Tuning a minibinder against a MarR family regulator

The target, a MarR family transcriptional regulator from Actinomycetes: MHRSSELRELAPVLRDLNRLLLRTGPRQAGIAPLPPSEADLLRLIVHQPGLSPGRLAAAMQMKPSNISAALRHLAELGLVSRQVDPADRRSGRVLPTDRAVENARRIEDARARMLEEALGDLAPHQVEAILRAVPALRALERALHARTERAAGAAGGVAERPSGRDGKAG

The starting binder, 74 residues long: SDEELSDEELEEILRRLEEELERLLSSDSSTDDLYRLYMAAHDFYYDYGDYLSEDQEMRVYRIFSRLYRRLANN

Predicted complex (target, then binder):
Amino acid sequence: MHRSSELRELAPVLRDLNRLLLRTGPRQAGIAPLPPSEADLLRLIVHQPGLSPGRLAAAMQMKPSNISAALRHLAELGLVSRQVDPADRRSGRVLPTDRAVENARRIEDARARMLEEALGDLAPHQVEAILRAVPALRALERALHARTERAAGAAGGVAERPSGRDGKAG
Amino acid sequence: SDEELSDEELEEILRRLEEELERLLSSDSSTDDLYRLYMAAHDFYYDYGDYLSEDQEMRVYRIFSRLYRRLANN
Repeated sequence: MHRSSELRELAPVLRDLNRLLLRTGPRQAGIAPLPPSEADLLRLIVHQPGLSPGRLAAAMQMKPSNISAALRHLAELGLVSRQVDPADRRSGRVLPTDRAVENARRIEDARARMLEEALGDLAPHQVEAILRAVPALRALERALHARTERAAGAAGGVAERPSGRDGKAG
Repeated sequence: SDEELSDEELEEILRRLEEELERLLSSDSSTDDLYRLYMAAHDFYYDYGDYLSEDQEMRVYRIFSRLYRRLANN
């Protein structure tokens, strides 16, 4: 009961926080903001360079055609490149450009400063609770991701992606 | 739809965003004004994105893309 009510609030709270950080961080860094879906895709590419478009589509839960269009657009903007294996043109690896990596770092630094200032308006026990939660929230993200991978593997099977049972199921 | 906008209301808001975009792009607008429009479009998309038609979603995406190009060139 208590957990059920708090669980219903968790996703909206995370969504609202993410919306605020996404819409304000680029301005604080002096960087033009991308469309929301492309910003999320680029963030994944920066953090996990070298994934194939198929693996990116799976991770983003997007259709392959939508990923291809987004990647083409990001490449036109100078934010990603595709490293093609000359022996196998179907297996590409998507890399961020130096500009994308530098922009991401500056945006994250700006977001950290924004969060630090906002935390200064909170009570100390609230600050402590938020900071202590960071590792747990990261674990939750991995758990949700793993469940998404199992669902995608069960539905269609990606030959290049390891499909397997995940021992982290709670 | 007591807590949600009708299709007509969604279209009206989107049209206003598009009109503001054209106004800002046709002039030497400040980065503050461009970011203000970005934030309004961002909030609209986050609040109503699940209710948009394919046409409306494409138009919202186009707002973001054109703002990006304008801001990236400034």

The site on the target combines an arginine-rich helix (R15, R19, R23, R27), a loop running from I31 to P35, and neighbouring helical residues including P36, E38, H73 and L77. The binder's second helix faces the arginines and the loop, while its third helix follows the loop toward H73 and L77. All structures and changes in binding here are predictions, with nothing measured. Each candidate is compared with the parent, meaning the best design so far.

The first candidate carries Y68→N in the binder's third helix, and predicted affinity is far lower. The parent's tyrosine rests against target A32, L34 and L77, whereas the candidate has no reliably modelled placement. Asparagine is probably too short and polar to cover that hydrophobic patch.

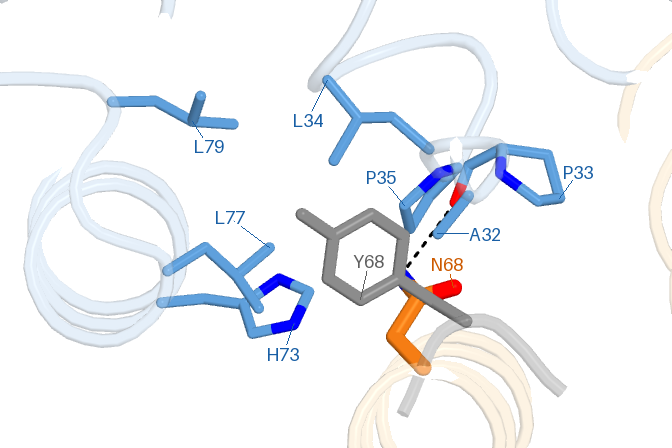
Y68→N near target A32, L34 and L77, with the old side chain in gray, the new one in orange and target residues in blue. Throughout, dashed lines are the polar contacts of just the one model drawn; some don't hold up in repeat predictions, and the text doesn't count them.

With F64→E, also in the third helix, the modelled interface deteriorates sharply. The phenylalanine lies on target P35 and P36, and with glutamate the complex cannot be predicted with confidence. Proline rings make good partners for an aromatic face but offer nothing to compensate a buried charge, which may explain the loss.

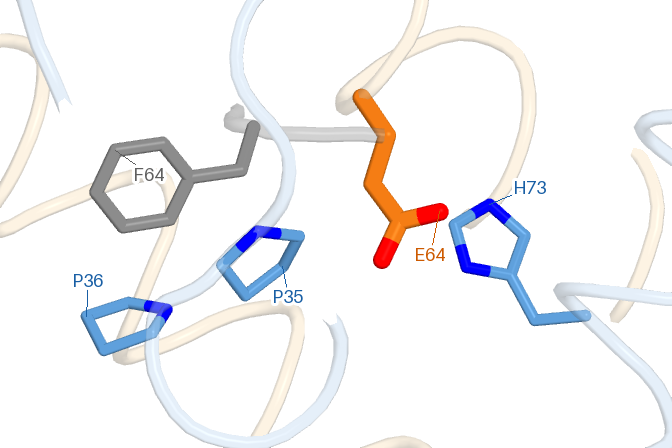
F64→E beside target P35, P36 and H73.

H42→W, in the second helix, is predicted to diminish binding. Histidine touches target R19, R23 and P36; tryptophan trades R19 for L22 and hydrogen bonds to the backbone of target L34. The binder shifts, gaining hydrogen bonds from its Y38 and Y46 to the target backbone, but its Y61 leaves target P35 and its L71 leaves target P33. The bulky indole seems to win local contacts at the expense of the overall fit.

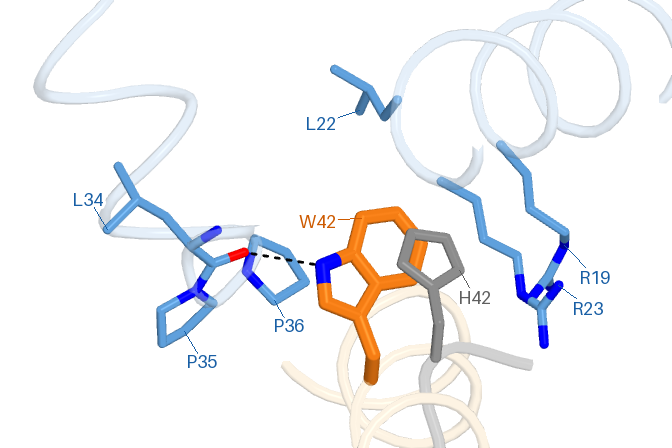
H42→W among target R19, L22, R23, L34 and P36.

The next candidate pairs D2→I with Y46→F, and predicted affinity is much higher. In the binder's N-terminal loop, D2 has no persistent contact, while isoleucine settles against target R15. In the second helix, F46 keeps the tyrosine's packing and backbone hydrogen bond with R15, and leans on target R19 instead of P36. Arginine has a hydrocarbon stem that nonpolar groups can cover, which could favor either change, but their contributions cannot be separated. Both are carried forward.

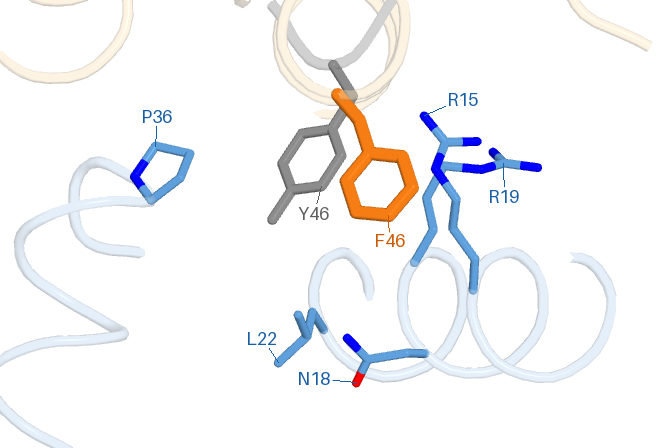
Y46→F with target R15, R19 and P36.

M39→N, in the second helix, is predicted to boost binding. Both side chains sit against target R23, and farther off a salt bridge appears between binder E54 and target K63. A compact amide may suit the arginine's polar tip, though the local contacts do not establish why it helps. N39 joins the parent.

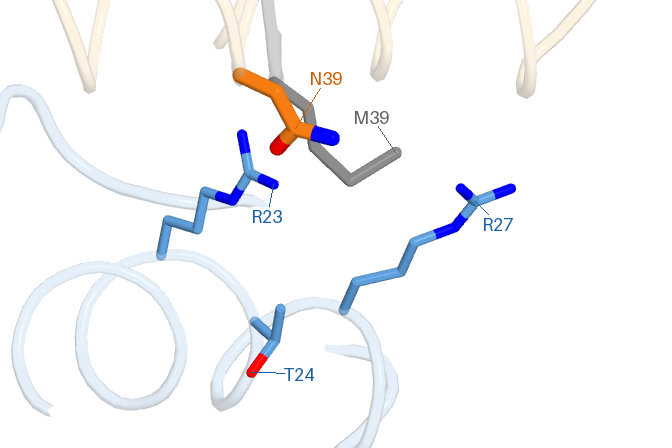
M39→N near target R23, T24 and R27.

After Y38→F, one position earlier, the modelled interface deteriorates badly. The ring still meets target R23 and P33, although binder D43 stops packing against R23. That hardly accounts for so large an effect. The missing hydroxyl may matter near the loop backbone, but it has no steady hydrogen bond to the target in this parent. Y38 stays.

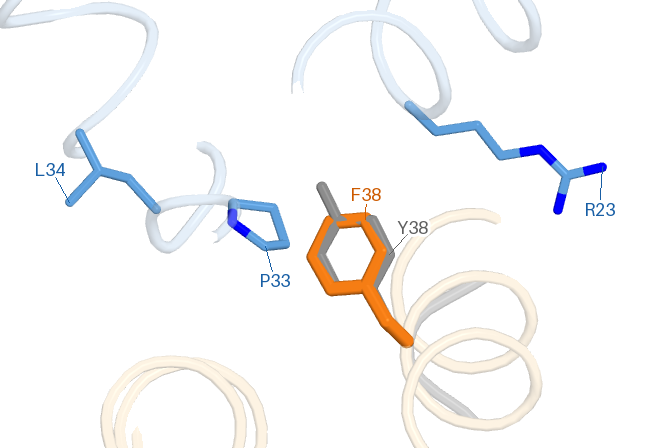
Y38→F beside target R23, P33 and L34.

Y68→T gives lower predicted affinity. In this parent the tyrosine spans target A32, P33, L34 and L77. Threonine keeps L34, touches H73 and hydrogen bonds to the P33 backbone, but gives up A32 and L77. Binder Y38 also loses target R23 while gaining a hydrogen bond to the L34 backbone. As with asparagine, a small polar group appears to be a poor substitute for broad ring coverage.

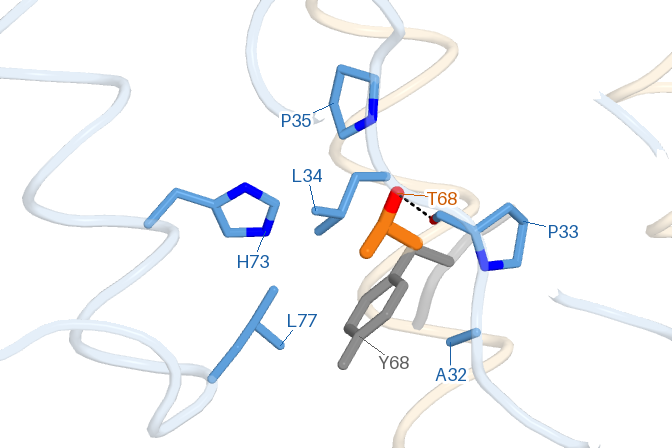
Y68→T with target A32, P33, L34, H73 and L77.

Y35→H, in the second helix, is predicted to diminish binding greatly. Histidine retains the tyrosine's partners, target R27 and P33, yet the binder shifts, and its Y38 picks up a hydrogen bond to the backbone of target L34. Perhaps the smaller, more polar ring fills the space between arginine and proline less well.

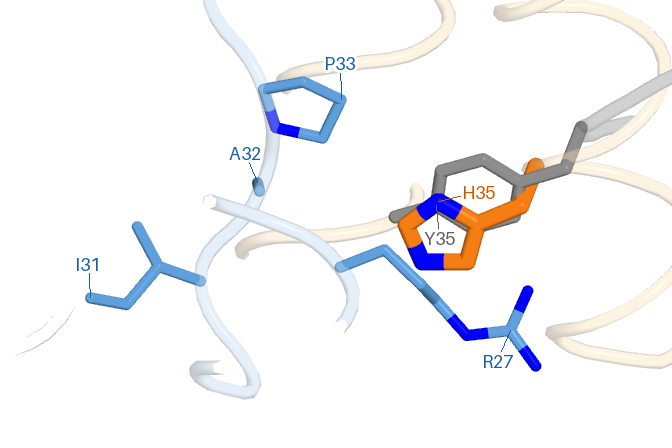
Y35→H near target R27, I31 and P33.

Combining D32→S with L71→Q makes predicted affinity fall steeply. In the parent, D32 of the second helix forms a salt bridge with target R27, and L71 of the third rests on target P33. The candidate removes that charge and makes the leucine position polar, and no dependable binding arrangement emerges. Either change, or both, could be responsible.

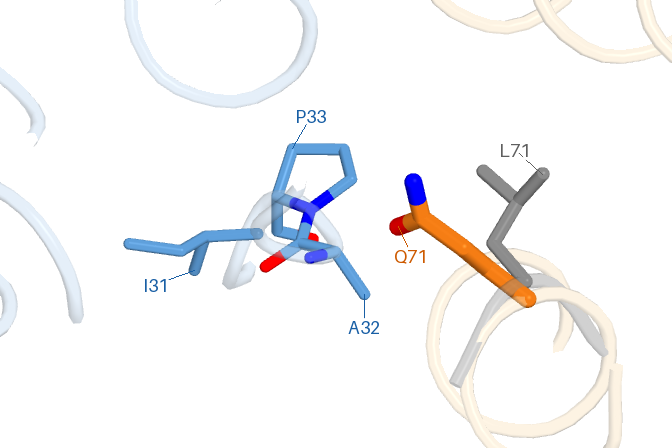
L71→Q near target I31, A32 and P33, with the candidate laid onto the parent's pose.

When D32→A comes together with Y35→R, the modelled interface deteriorates severely. The binder's position on the target is again uncertain. Alanine cannot keep the salt bridge to target R27, and arginine replaces the ring lying on R27 and P33 with a positive charge. Repulsion is plausible, though neither change is tested alone.

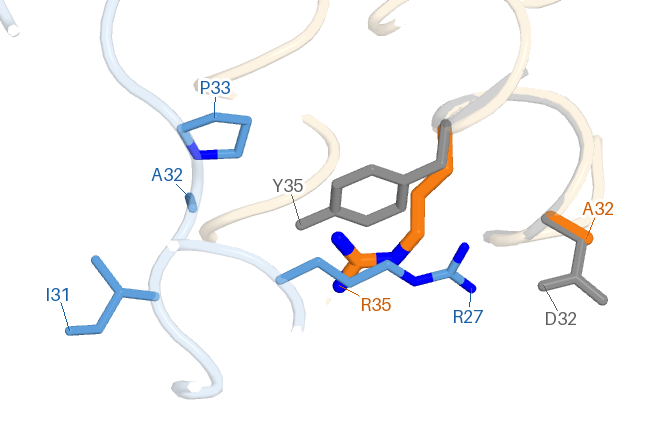
D32→A and Y35→R near target R27 and P33, with the candidate laid onto the parent's pose.

N39→Q is predicted to diminish binding. Glutamine touches target R23 just as asparagine does, so the contacts leave the difference unexplained. Since asparagine also outperforms methionine here, a reasonable inference is that this position prefers a short side chain, and that an amide alone is not enough.

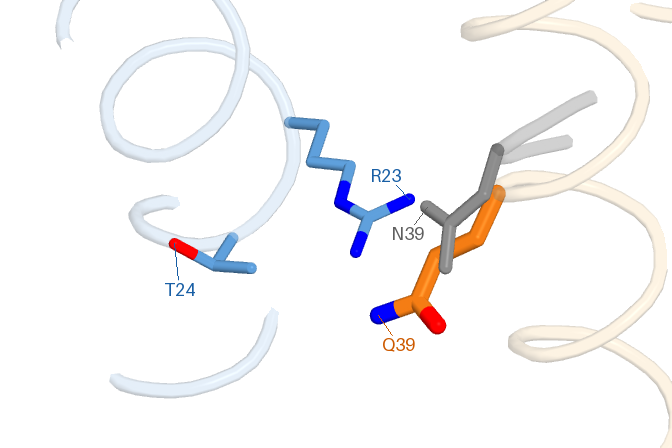
N39→Q beside target R23 and T24.

For F64→M plus L71→F, predicted affinity is far lower. Methionine still lies on target P35 and P36, F71 adds target A32 to the leucine's contact with P33, and binder Y38 gains a hydrogen bond to the backbone of target L34. Nothing there obviously predicts a loss. A flexible chain may cover the prolines less well than a flat ring, or the larger residue at 71 may crowd the loop.

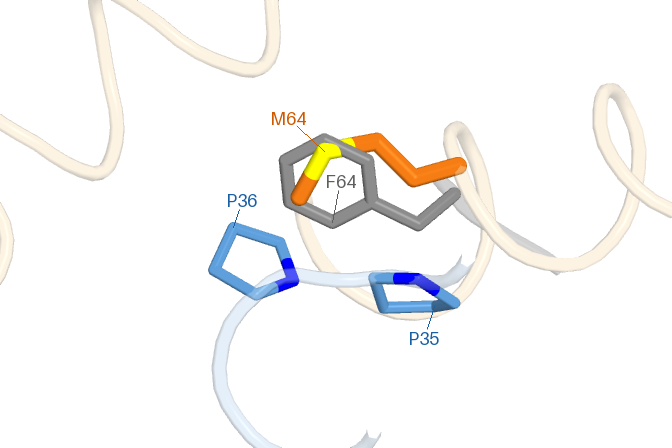
F64→M against target P35 and P36.

The candidate with F46→L and Y68→L is predicted to bind much more weakly. The parent's F46 covers target R15 and R19, and its Y68 covers target A32, P33, L34 and L77; with leucines, no trustworthy complex is obtained. Hydrophobicity alone seems insufficient at one or both positions, but the pair does not tell us which.

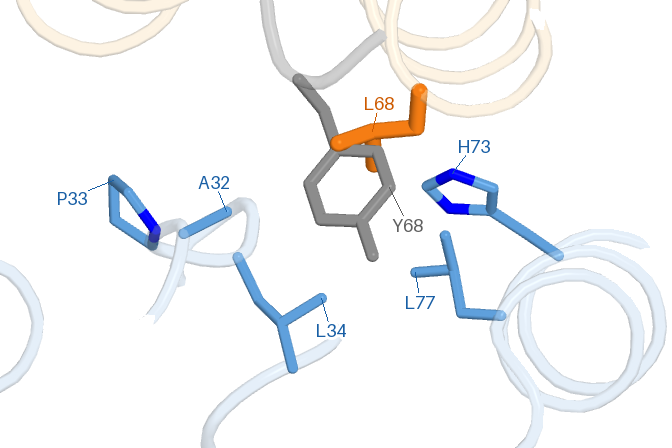
Y68→L with target A32, P33, L34 and L77.

With H42→F, the modelled interface improves. Histidine in this parent touches only target R23, whereas phenylalanine reaches R19, L22, R23 and P36, and binder N39 gains a hydrogen bond to R23. Taken with the tryptophan result on an earlier parent, this suggests a largely nonpolar pocket with room for a single ring, where a fused pair disturbs the fit. F42 is carried forward.

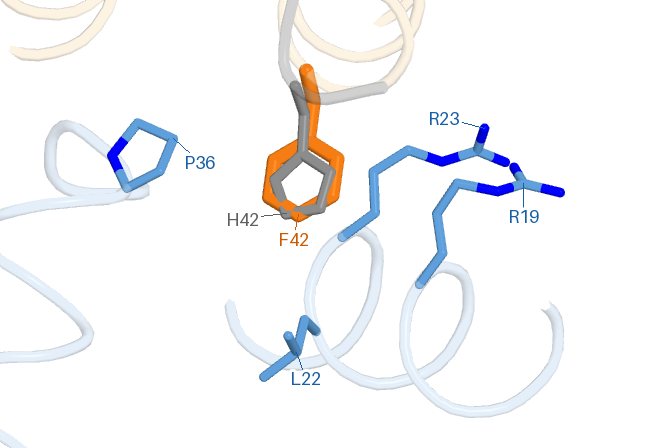
H42→F among target R19, L22, R23 and P36.

Y45→H, further along the second helix, lowers predicted affinity by a wide margin. Both rings contact target P36, so the list of partners does not explain it. As at position 35, histidine may offer a proline too little nonpolar surface.

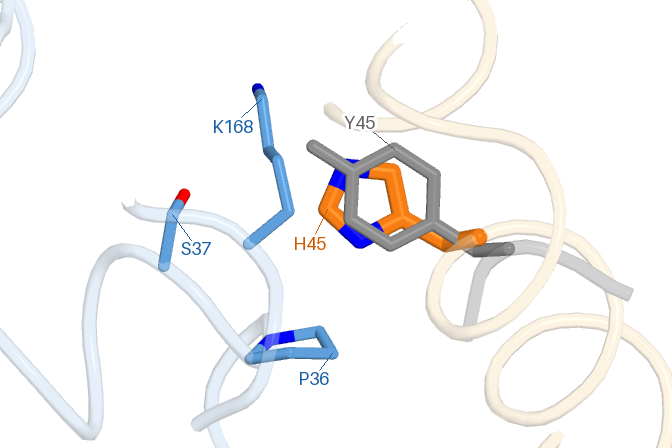
Y45→H near target P36 and S37.

D7→S together with Y38→F is predicted to diminish binding substantially. Position 7, in the binder's first helix, has no lasting target contact with either residue. F38 keeps target P33 but swaps R23 for L34, and the binder moves: its D43 loses packing on target R23, its E54 the salt bridge to K63, and its Y61 the contact with P35. Y38→F is the likelier cause, given its large cost alone on an earlier parent, though D7→S is never isolated.

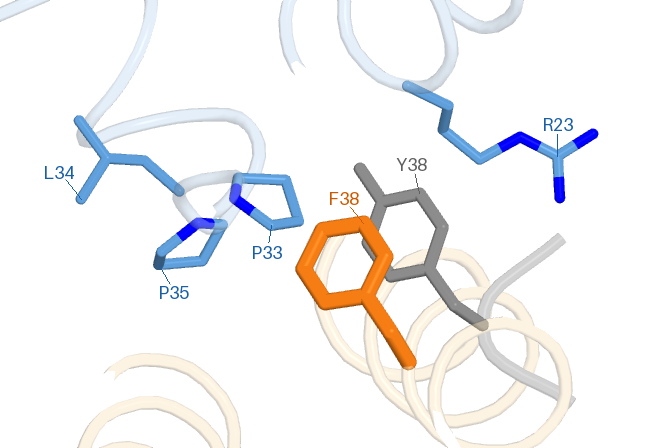
Y38→F with target R23, P33, L34 and P35.

E54→D, in the third helix, leaves predicted affinity about the same. Either acid forms the salt bridge with target K63, presumably because the flexible lysine can accommodate the shorter reach. The parent keeps E54.

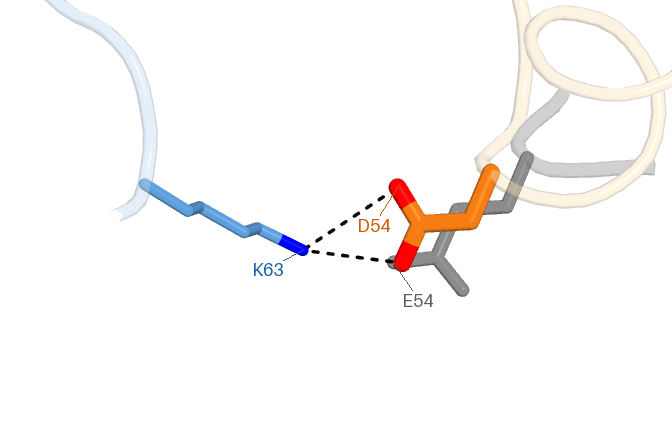
E54→D beside target K63.

The best design overall carries D2→I, M39→N, H42→F and Y46→F. Its interface is modelled with confidence, and its predicted affinity is far higher than that of the starting binder.

Its sequence is: SIEELSDEELEEILRRLEEELERLLSSDSSTDDLYRLYNAAFDFYFDYGDYLSEDQEMRVYRIFSRLYRRLANN

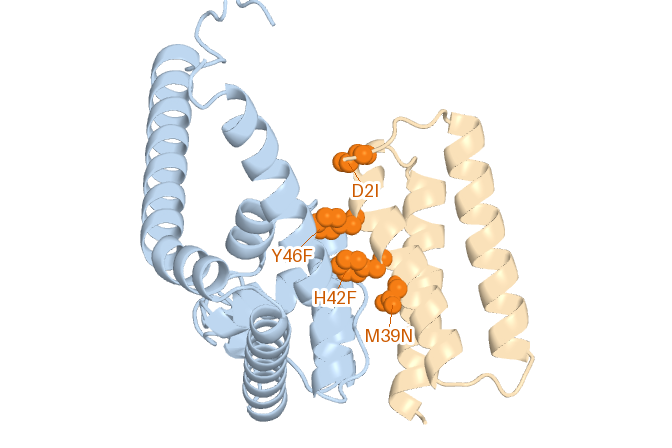
The whole final complex, with the target in pale blue, the binder in pale orange and side chains that differ from the start as orange spheres.

For this target, the predictions favor aromatic coverage of the proline-rich stretch. That means binder tyrosines at 35 and 38 against target P33, tyrosine at 45 against P36, phenylalanine at 64 over P35 and P36, and tyrosine at 68 reaching from the loop to L77. Binder Y61, on target P35 and E38, also belongs to this surface but is never varied, and L71, on P33, is changed only in pairs.

Along the target's arginine helix, the predictions favor phenylalanine at binder position 42, a short asparagine at 39 and, as a pair, I2 and F46 against target R15. Binder acids meet the positive charges: D32 with R27, D43 with R19 and R23, D47 with R15, and either acid at 54 with K63, although their individual value is not established.

The changes to avoid, on these predictions, are small polar residues at 68, glutamate at 64, histidine at 35 or 45, loss of the Y38 hydroxyl, tryptophan at 42 and longer chains at 39. Several candidates gain hydrogen bonds to the target's loop backbone and still fare worse, so such a bond is no reason to give up a well-fitted ring.